# Fitting a minibinder to an Acinetobacter rudis protein

How can a binder cover greasy side chains without stranding the charged groups beside them? That is the problem at this site on the phospholipase D N-terminal domain-containing protein of Acinetobacter rudis, where leucines and isoleucines lie among glutamates. All structures and binding effects here, however plausible, are computed rather than measured.

Target sequence, possibly a single domain: MVDCGDDSDTERERAYKQYDKGTWCFPSGIASGDPRADSVVLWTRIESSNSQYMQQDIEILVEVSTVAFDDPLFTQTDLLLAHPIQVQAKYGHTVHHKLQGLVPEQYYWYRFIVGEEISVQGRTKTAPEASATTPLKFAY

Starting 89-residue minibinder: GTLYVEYDENGYVESMELDAPNVSLYKSRFRQGDKDYNKFIFVLKKDSELTLEDFLELLEEHGLDADIMVDQDGNLIIYVAVPRYSEHQ

Predicted complex (target, then binder):
């Protein structure tokens, strides 16, 4: 169960509440699909515990890395891109983001951020070049 | 626009706010080695009236440095990573 808005609230922390933490979350996780040699579609859905925010469009950020975000050696140079995505209430706050300009047969890690809430990271892999001549690893 | 920076009781940057239109702010955290960091991510839209030069000047007034990326739509993605107080010190 994902609980939006479970942060503690102290007088010192109230001075730091410029971000409405816990207003939005990723209750359906993330997914990727439609891998191509140079692209993949990334998916998520966001939801707010505040019913008025569910009627509003909102921006989220996607980050894509060539190294897992939780790798101890991760650095800023491993971050391939960050891109704001407009998320519309009329489509149920679902996100289909086509990530382009990728290298074939390569792993990428991705995650989404809404304010201070960060999704789980995902891993995806681009497809081989369309011109690749080597069959799959089983009998061909 | 105005950059507001708030500090915790130990003098570390805890939060930021930028009073400017067409700028988005995100916050994340990470650990590298035995040190914790806050990572503030500013998205300056390509149509923003706040230029990169203006924003870097605001950061410099607070003694802050940034890493800069440009997305495919021409938005500036500006990363400010600062130390965060660590309880395990």
């Amino acid at each position: 169960m994902v609980d939006c808005g479970d942060d503690s609230d102290t007088e010192r922390e109230r001075a730091y509440k410029q971000y409405d933490k816990g207003t939005w979350c990723f209750p359906s996780g993330i997914a990727s699909g439609d891998p191509r040699a140079d692209s993949v579609v990334l998916w998520t859905r966001i939801e707010s515990s505040n019913s008025q925010y569910m009627q509003q469009d909102i921006e989220i950020l996607v980050e894509v890395s060539t190294v897992a975000f939780d790798d101890p050696l991760f650095t800023q140079t491993d971050l391939l891109l960050a891109h704001p995505i407009q998320v519309q209430a009329k489509y149920g706050h679902t996100v289909h983001h086509k990530l382009q300009g990728l290298v074939p047969e390569q792993y990428y890690w991705y995650r989404f951020i809404v304010g201070e809430e960060i999704s789980v990271q995902g891993r995806t892999k681009t497809a081989p070049e369309a011109s690749a001549t080597t069959p799959l690893k089983f009998a061909y | 626009g105005t950059l507001y920076v708030e500090y915790d009781e130990n003098g570390y940057v805890e939060s930021m706010e930028l009073d400017a239109p067409n700028v988005s702010l995100y916050k994340s955290r990470f650990r590298q080695g035995d040190k914790d960091y806050n990572k503030f991510i500013f998205v300056l839209k390509k149509d923003s009236e706040l230029t990169l030069e203006d924003f870097l000047e605001l950061l410099e007034e607070h003694g802050l440095d940034a890493d800069i990326m440009v997305d495919q739509d021409g938005n500036l993605i500006i990363y400010v990573a600062v130390p965060r107080y660590s309880e395990h010190q």

Each step alters the working design, the best so far, and is compared with it. Replaced residues are the binder's, and the residues they touch are the target's.

## S24H and Y26E

On the binder's third strand, Ser24 hydrogen-bonds to Glu59. Tyr26 bonds to Glu59 and the Ile60 backbone while packing against Leu61 and Ile113. Do S24H and Y26E leave binding unchanged?

Prediction: No, it drops sharply, with no reliable pose. A glutamate here would sacrifice ring packing and probably repel Glu59.

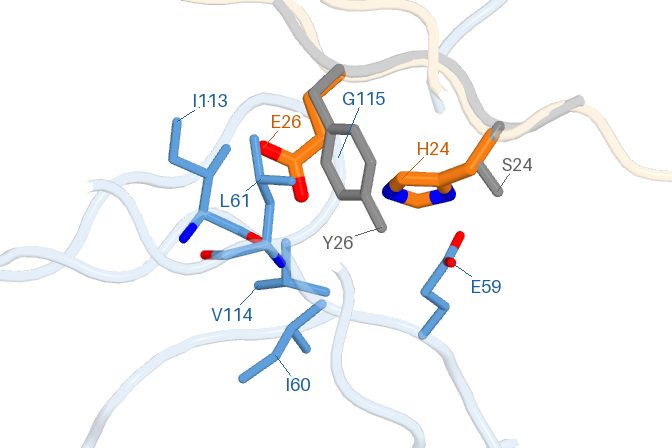
S24H and Y26E near target Glu59 and Leu61, with old side chains gray, new ones orange and target residues blue. Only one of the repeated predictions is pictured each time, with dashes for its possible hydrogen bonds; the description keeps to bonds found in a majority of the models.

## E6M and Y26L

Glu6, on the first strand, grazes Ala15, while Tyr26 bonds and packs around Glu59. Imagine a version with E6M and Y26L. How would its affinity compare?

Prediction: Far lower, with no dependable placement. Leucine is greasy but lacks tyrosine's flat ring and hydroxyl, which may explain the loss, though E6M could contribute.

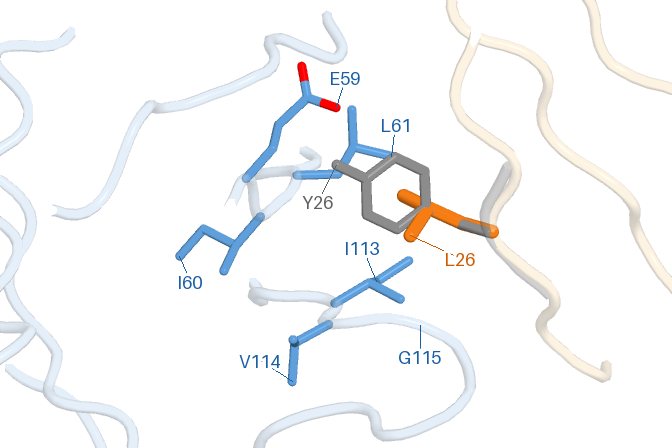
Y26L near target Glu59, Leu61 and Ile113.

## M16Y, E17S, L25W and N75F

Among these strand residues, Met16 brushes Tyr19, Glu17 rests on Gln18, Leu25 packs against Tyr19, and Asn75 skims Pro84. How does the variant fare?

Prediction: It probably underperforms by a wide margin. No convincing complex forms, perhaps because the added aromatic rings crowd the interface.

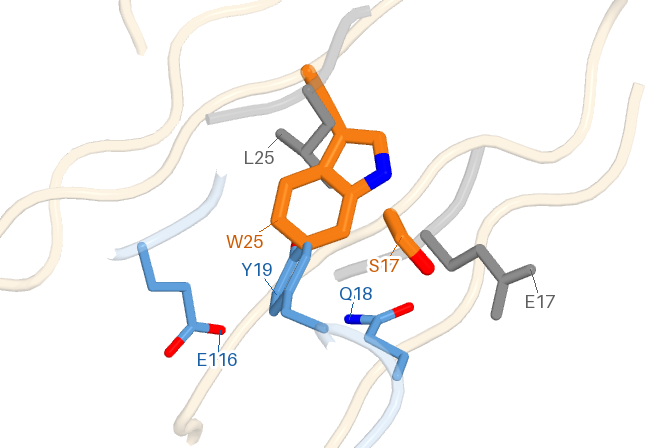
E17S and L25W near target Gln18 and Tyr19.

## K45D and D73Q

In the binder's loops, Lys45 forms a salt bridge with Glu59 and Asp73 hydrogen-bonds to His83. Claim: this variant and the working design bind about equally. True or false?

Prediction: False; the variant binds worse. Asp45 has no stable partner and Gln73 only brushes Pro84, although binder Phe30 gains packing on Gln76. Losing both polar links likely outweighs that gain.

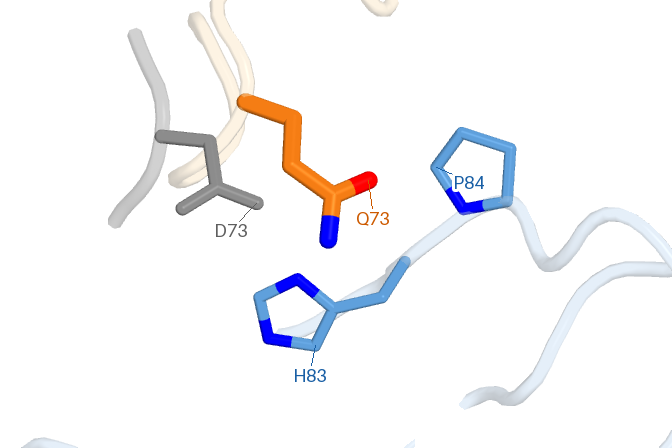
D73Q with target His83 and Pro84.

## M16I and E17L

On the second strand, Met16 grazes Tyr19 and Glu17 lies against Gln18. If M16I and E17L were the only differences, would binding remain the same?

Prediction: No, it would increase. Ile16 makes no lasting contact, but Leu17 packs against Tyr16 and Tyr19 on the target's helix. Their rings plausibly suit a hydrocarbon better than a carboxylate. Both replacements enter the working design.

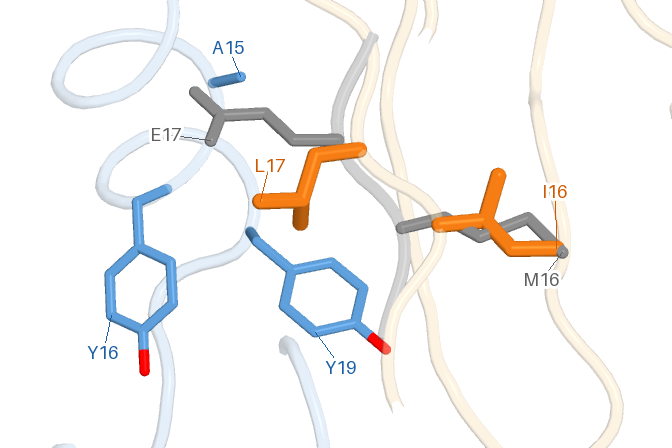
M16I and E17L with target Tyr16 and Tyr19.

## L18Y, S24Y, R29W and K39Y

On the binder's strands, Leu18 brushes Ala15 and Gln18, Ser24 bonds to Glu59, and Arg29 skims Arg111 and Ile118. Lys39 pairs with Glu63, close to the like-charged Arg111. Would these replacements hurt binding?

Prediction: Yes, badly, leaving no trustworthy pose. Added bulk and the loss of the salt bridge are both possible causes.

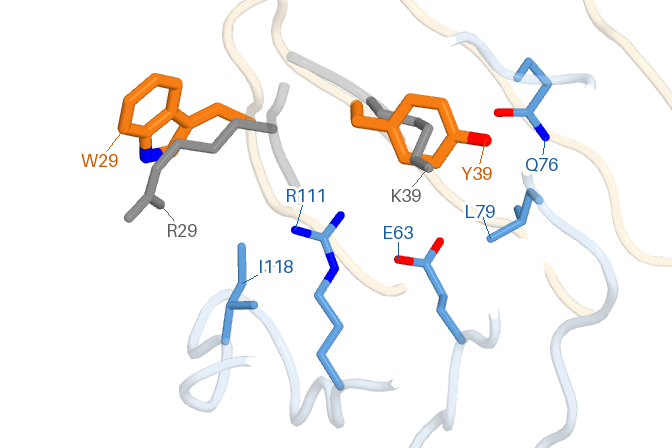
R29W and K39Y near target Glu63, Arg111 and Ile118.

## D19W, K27L, Q32W and Q72L

In loops, Asp19 forms a salt bridge with Arg14 near Glu11, and Gln72 rests on His83. On the third strand, Lys27 bonds backbone to backbone with Gly115 and packs against Glu116, while Gln32 grazes Phe74. Do these replacements leave binding unchanged?

Prediction: No, it falls steeply, and the placement becomes uncertain. Turning so many polar residues greasy may forfeit favorable charge interactions, but no single culprit is isolated.

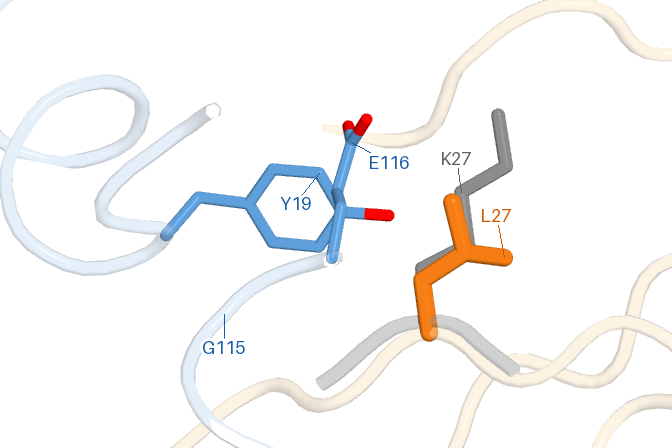
K27L near target Gly115 and Glu116.

## R29V, Q32V, F40I and M69Y

Arg29 and Gln32 touch the target only lightly, Phe40 on the fourth strand has no regular partner, and Met69 on the fifth packs against Leu81. Imagine all four replaced. How would affinity compare?

Prediction: Much lower, without a credible pose. Tyrosine may fit poorly at 69, or the other replacements may disturb the binder's own sheet.

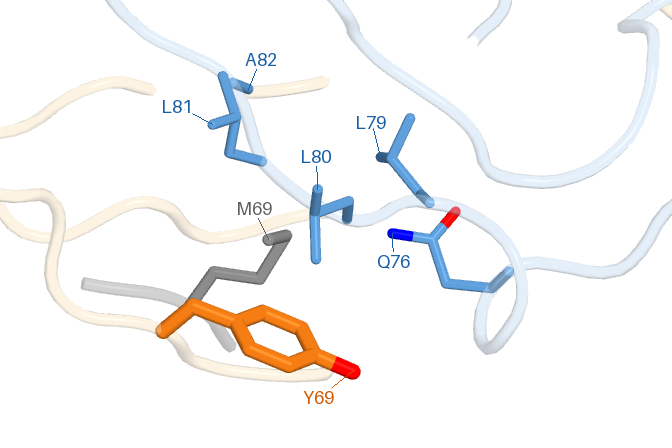
M69Y near target Leu79 and Leu81.

## L25F and K39I

Leu25 sits against Tyr19, and Lys39 pairs with Glu63. Evaluate L25F and K39I against the working design.

Prediction: The variant probably falls far short, with no reliable fit. As in earlier losses, a ring appears at 25 and the lysine at 39 disappears, so either could be responsible.

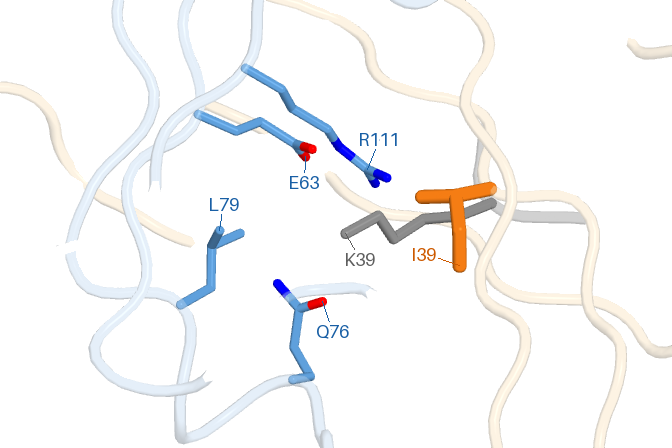
K39I near target Glu63 and Arg111.

## L18I, L25I, K45Y and M69K

Leu18 grazes Ala15 and Gln18, Leu25 packs against Tyr19, Lys45 pairs with Glu59, and Met69 rests on Leu81. Claim: these replacements leave affinity about equal. True or false?

Prediction: False; the variant binds better. In a shifted pose, Ile18 loses touch, Ile25 meets Tyr16, and Lys69 hydrogen-bonds to the Leu79 backbone. Tyr45 bonds to Glu59 and packs against it and Pro84, so combining a hydrogen bond with ring packing may make up for the salt bridge. All four carry forward, sharing the credit.

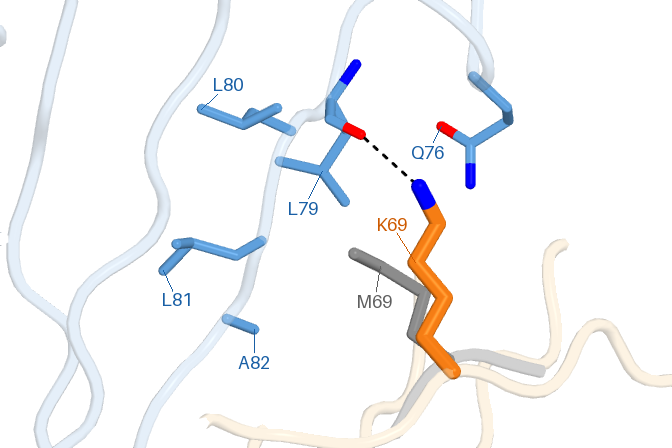
M69K with target Leu79 and Leu81.

## S28I and Q72L

Ser28, on the third strand, now hydrogen-bonds to Glu63 and Arg111. Gln72 rests on His83 and bonds to the Gln100 backbone. With only S28I and Q72L, would binding remain the same?

Prediction: No, it would rise. Ile28 packs against Ile113 and Ile118, while Leu72 covers Leu81 and His83 and bonds to His83 through its backbone. Burying greasy surface probably repays the lost hydrogen bonds. The pose shifts again, bringing binder Tyr4 onto Glu11 and Arg12 while Ile25 leaves Tyr16. Both replacements are kept, and Q72L's earlier setback may have come from its companions.

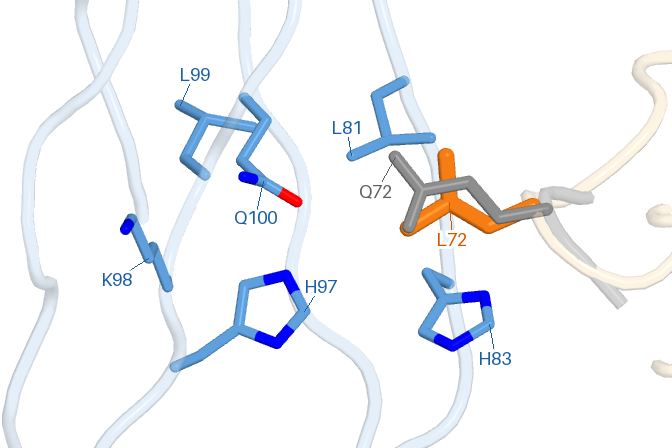
Q72L with target Leu81, His83 and Gln100.

## L17G and Y26F

Leu17 packs against Tyr16 and Tyr19. Tyr26 bonds to Glu59 and the Ile60 backbone, its ring against Leu61, Ile113 and Val114. Would L17G and Y26F hurt binding?

Prediction: Yes, severely. Phe26 keeps the packing but loses the hydrogen bonds, and Gly17 merely skims the helix. Binder Tyr4 also moves from Glu11 and Arg12 to Tyr16. The missing hydroxyl and the missing leucine side chain could both matter.

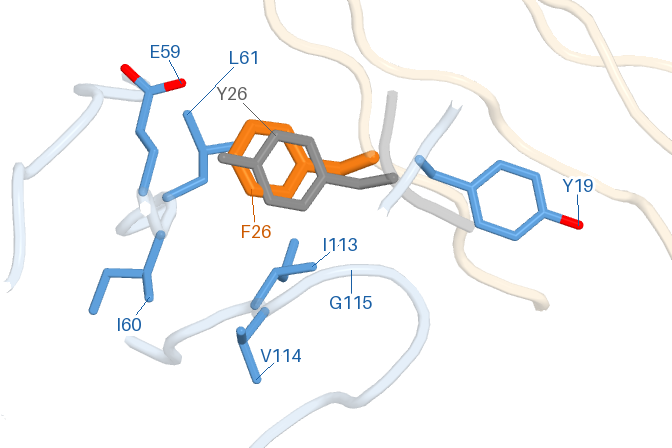
Y26F with target Glu59, Ile60 and Leu61.

## D19E, K27Q, I41L and Y79R

Asp19 rests on Ala15, Lys27 meets Gly115 and Glu116, and Ile41 on the fourth strand packs against Leu61. On the sixth, Tyr79 hydrogen-bonds to Glu63 and packs against Gln76, Leu79 and Ala82. Do these replacements leave binding unchanged?

Prediction: No, it plunges, with no dependable pose. Arginine could pair with Glu63 but may not reproduce the ring's packing; the milder changes could also contribute.

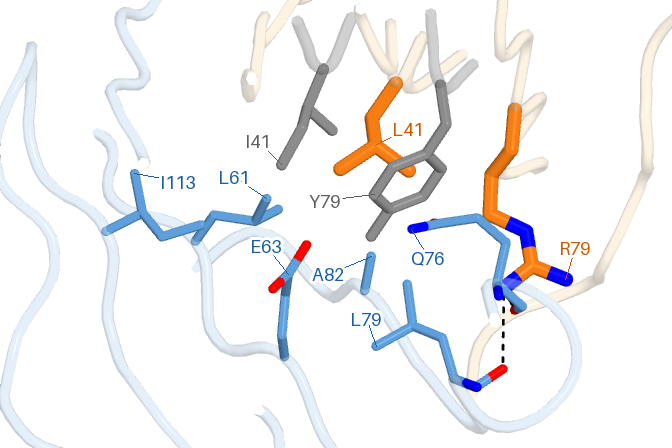
I41L and Y79R with target Leu61, Glu63 and Leu79.

## I28Y, I41Y, K69Y and D73L

Ile28 covers Ile113 and Ile118, Ile41 covers Leu61, Lys69 bonds to the backbones of Gln76 and Leu79, and Asp73 brushes His83. Imagine this variant. How would its affinity compare?

Prediction: Far lower, with no convincing placement. Tyrosines may overfill spaces that suit isoleucine, and Tyr69 would lack lysine's amino group for the backbone bonds.

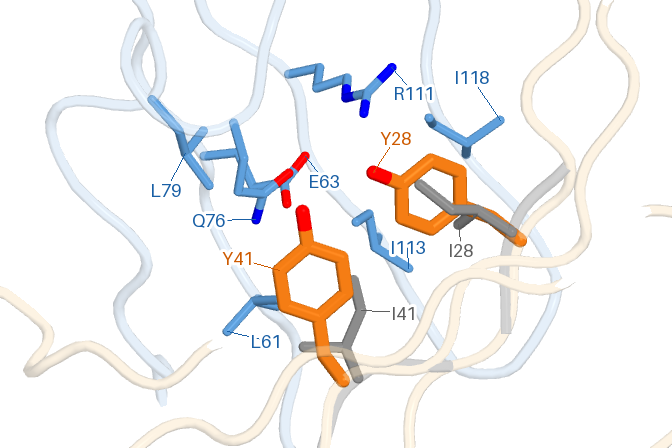
I28Y and I41Y near target Leu61, Ile113 and Ile118.

## P21E and I78V

Pro21, in a loop, grazes Gln18, and Ile78 on the sixth strand has no regular target partner. How do P21E and I78V affect the binder?

Prediction: It probably underperforms the working design. Neither new residue holds a contact, and binder Tyr4 loses Glu11 and Arg12. The local contacts do not explain this, though a looser loop or core might.

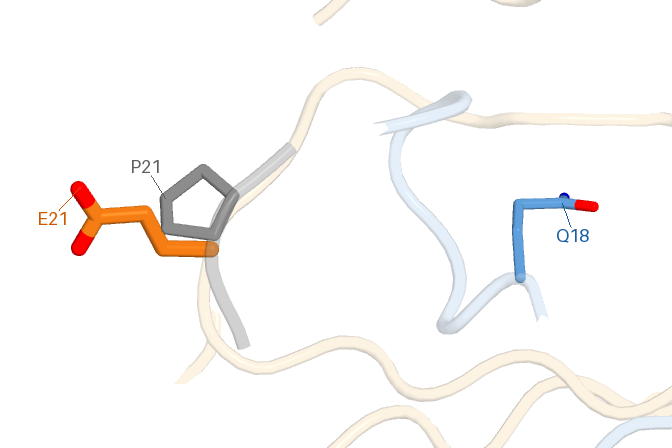
P21E with target Gln18.

## I18Y and P21F

Ile18 lightly touches Ala15 and Gln18, and Pro21 skims Gln18. Claim: I18Y and P21F leave binding about equal. True or false?

Prediction: False; the variant binds worse. Neither ring finds a lasting partner, and hydrogen bonds disappear between binder Tyr4 and Glu11 and between the binder's Ala20 backbone and Gln18. Proline may help by holding this loop in shape.

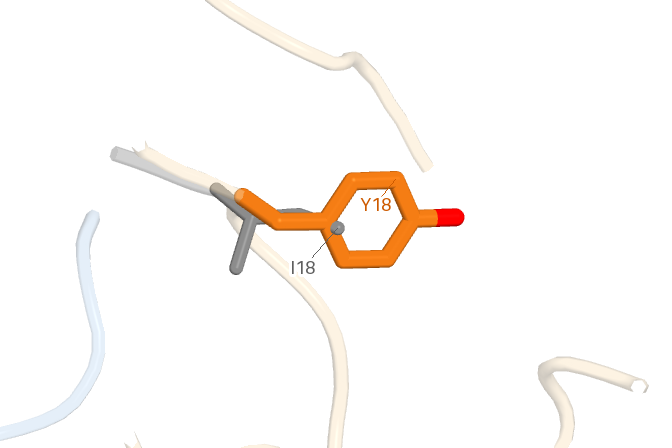
I18Y, with no target residue close enough to draw.

## K69H and D71T

On the fifth strand, Lys69 bonds to the Gln76 and Leu79 backbones and packs against Leu79, while Asp71 lies against His83 and Pro84. If K69H and D71T were the only differences, would binding remain the same?

Prediction: No, it would decrease. His69 keeps the packing without the hydrogen bonds, probably for lack of reach. Thr71 only brushes its neighbors, and binder Leu72 loses Leu81.

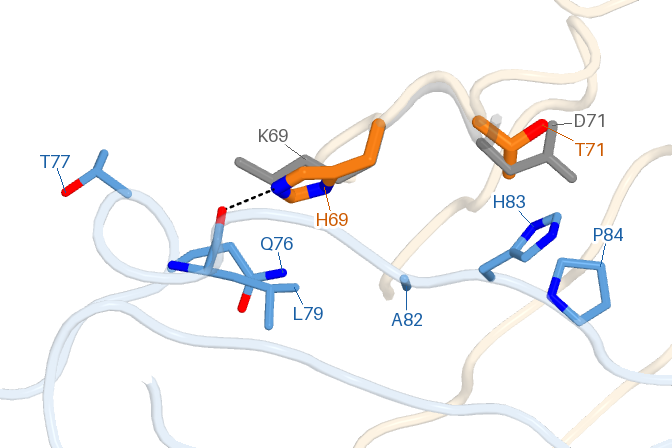
K69H and D71T with target Gln76, Leu79, His83 and Pro84.

## What this target wants

The best design carries M16I, E17L, L18I, L25I, S28I, K45Y, M69K and Q72L. It is predicted to bind far better than the start, with a confidently modelled interface.

Final sequence: GTLYVEYDENGYVESILIDAPNVSIYKIRFRQGDKDYNKFIFVLYKDSELTLEDFLELLEEHGLDADIKVDLDGNLIIYVAVPRYSEHQ

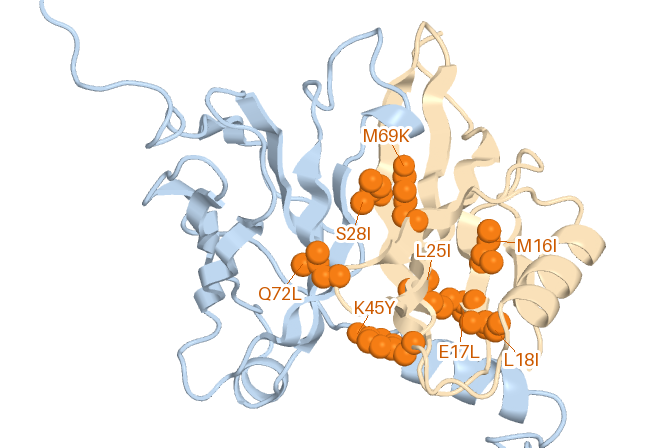
The final complex, with the target pale blue, the binder pale orange and changed side chains as orange spheres.

Because replacements come in groups, each position's role is inferred. The predictions favor tyrosines where a ring can pack while its hydroxyl meets a glutamate: binder positions 26 and 45 at target Glu59, 79 at Glu63, and 4 at Glu11.

They favor aliphatic side chains over the target's greasy patches: binder Leu17 and Ile25 against the helix tyrosines, Ile28 against Ile113 and Ile118, Ile41 against Leu61, and Leu72 against Leu81 and His83. Binder Lys69 supplies a long donor for the target's backbone, and the backbone of binder Lys27 pairs with target Gly115.

On the binder, the predictions argue against replacing Tyr26, Pro21 or Lys39, putting an acid at 26 or 45 beside target Glu59, and adding aromatic bulk at 18, 25, 28, 41 or 69.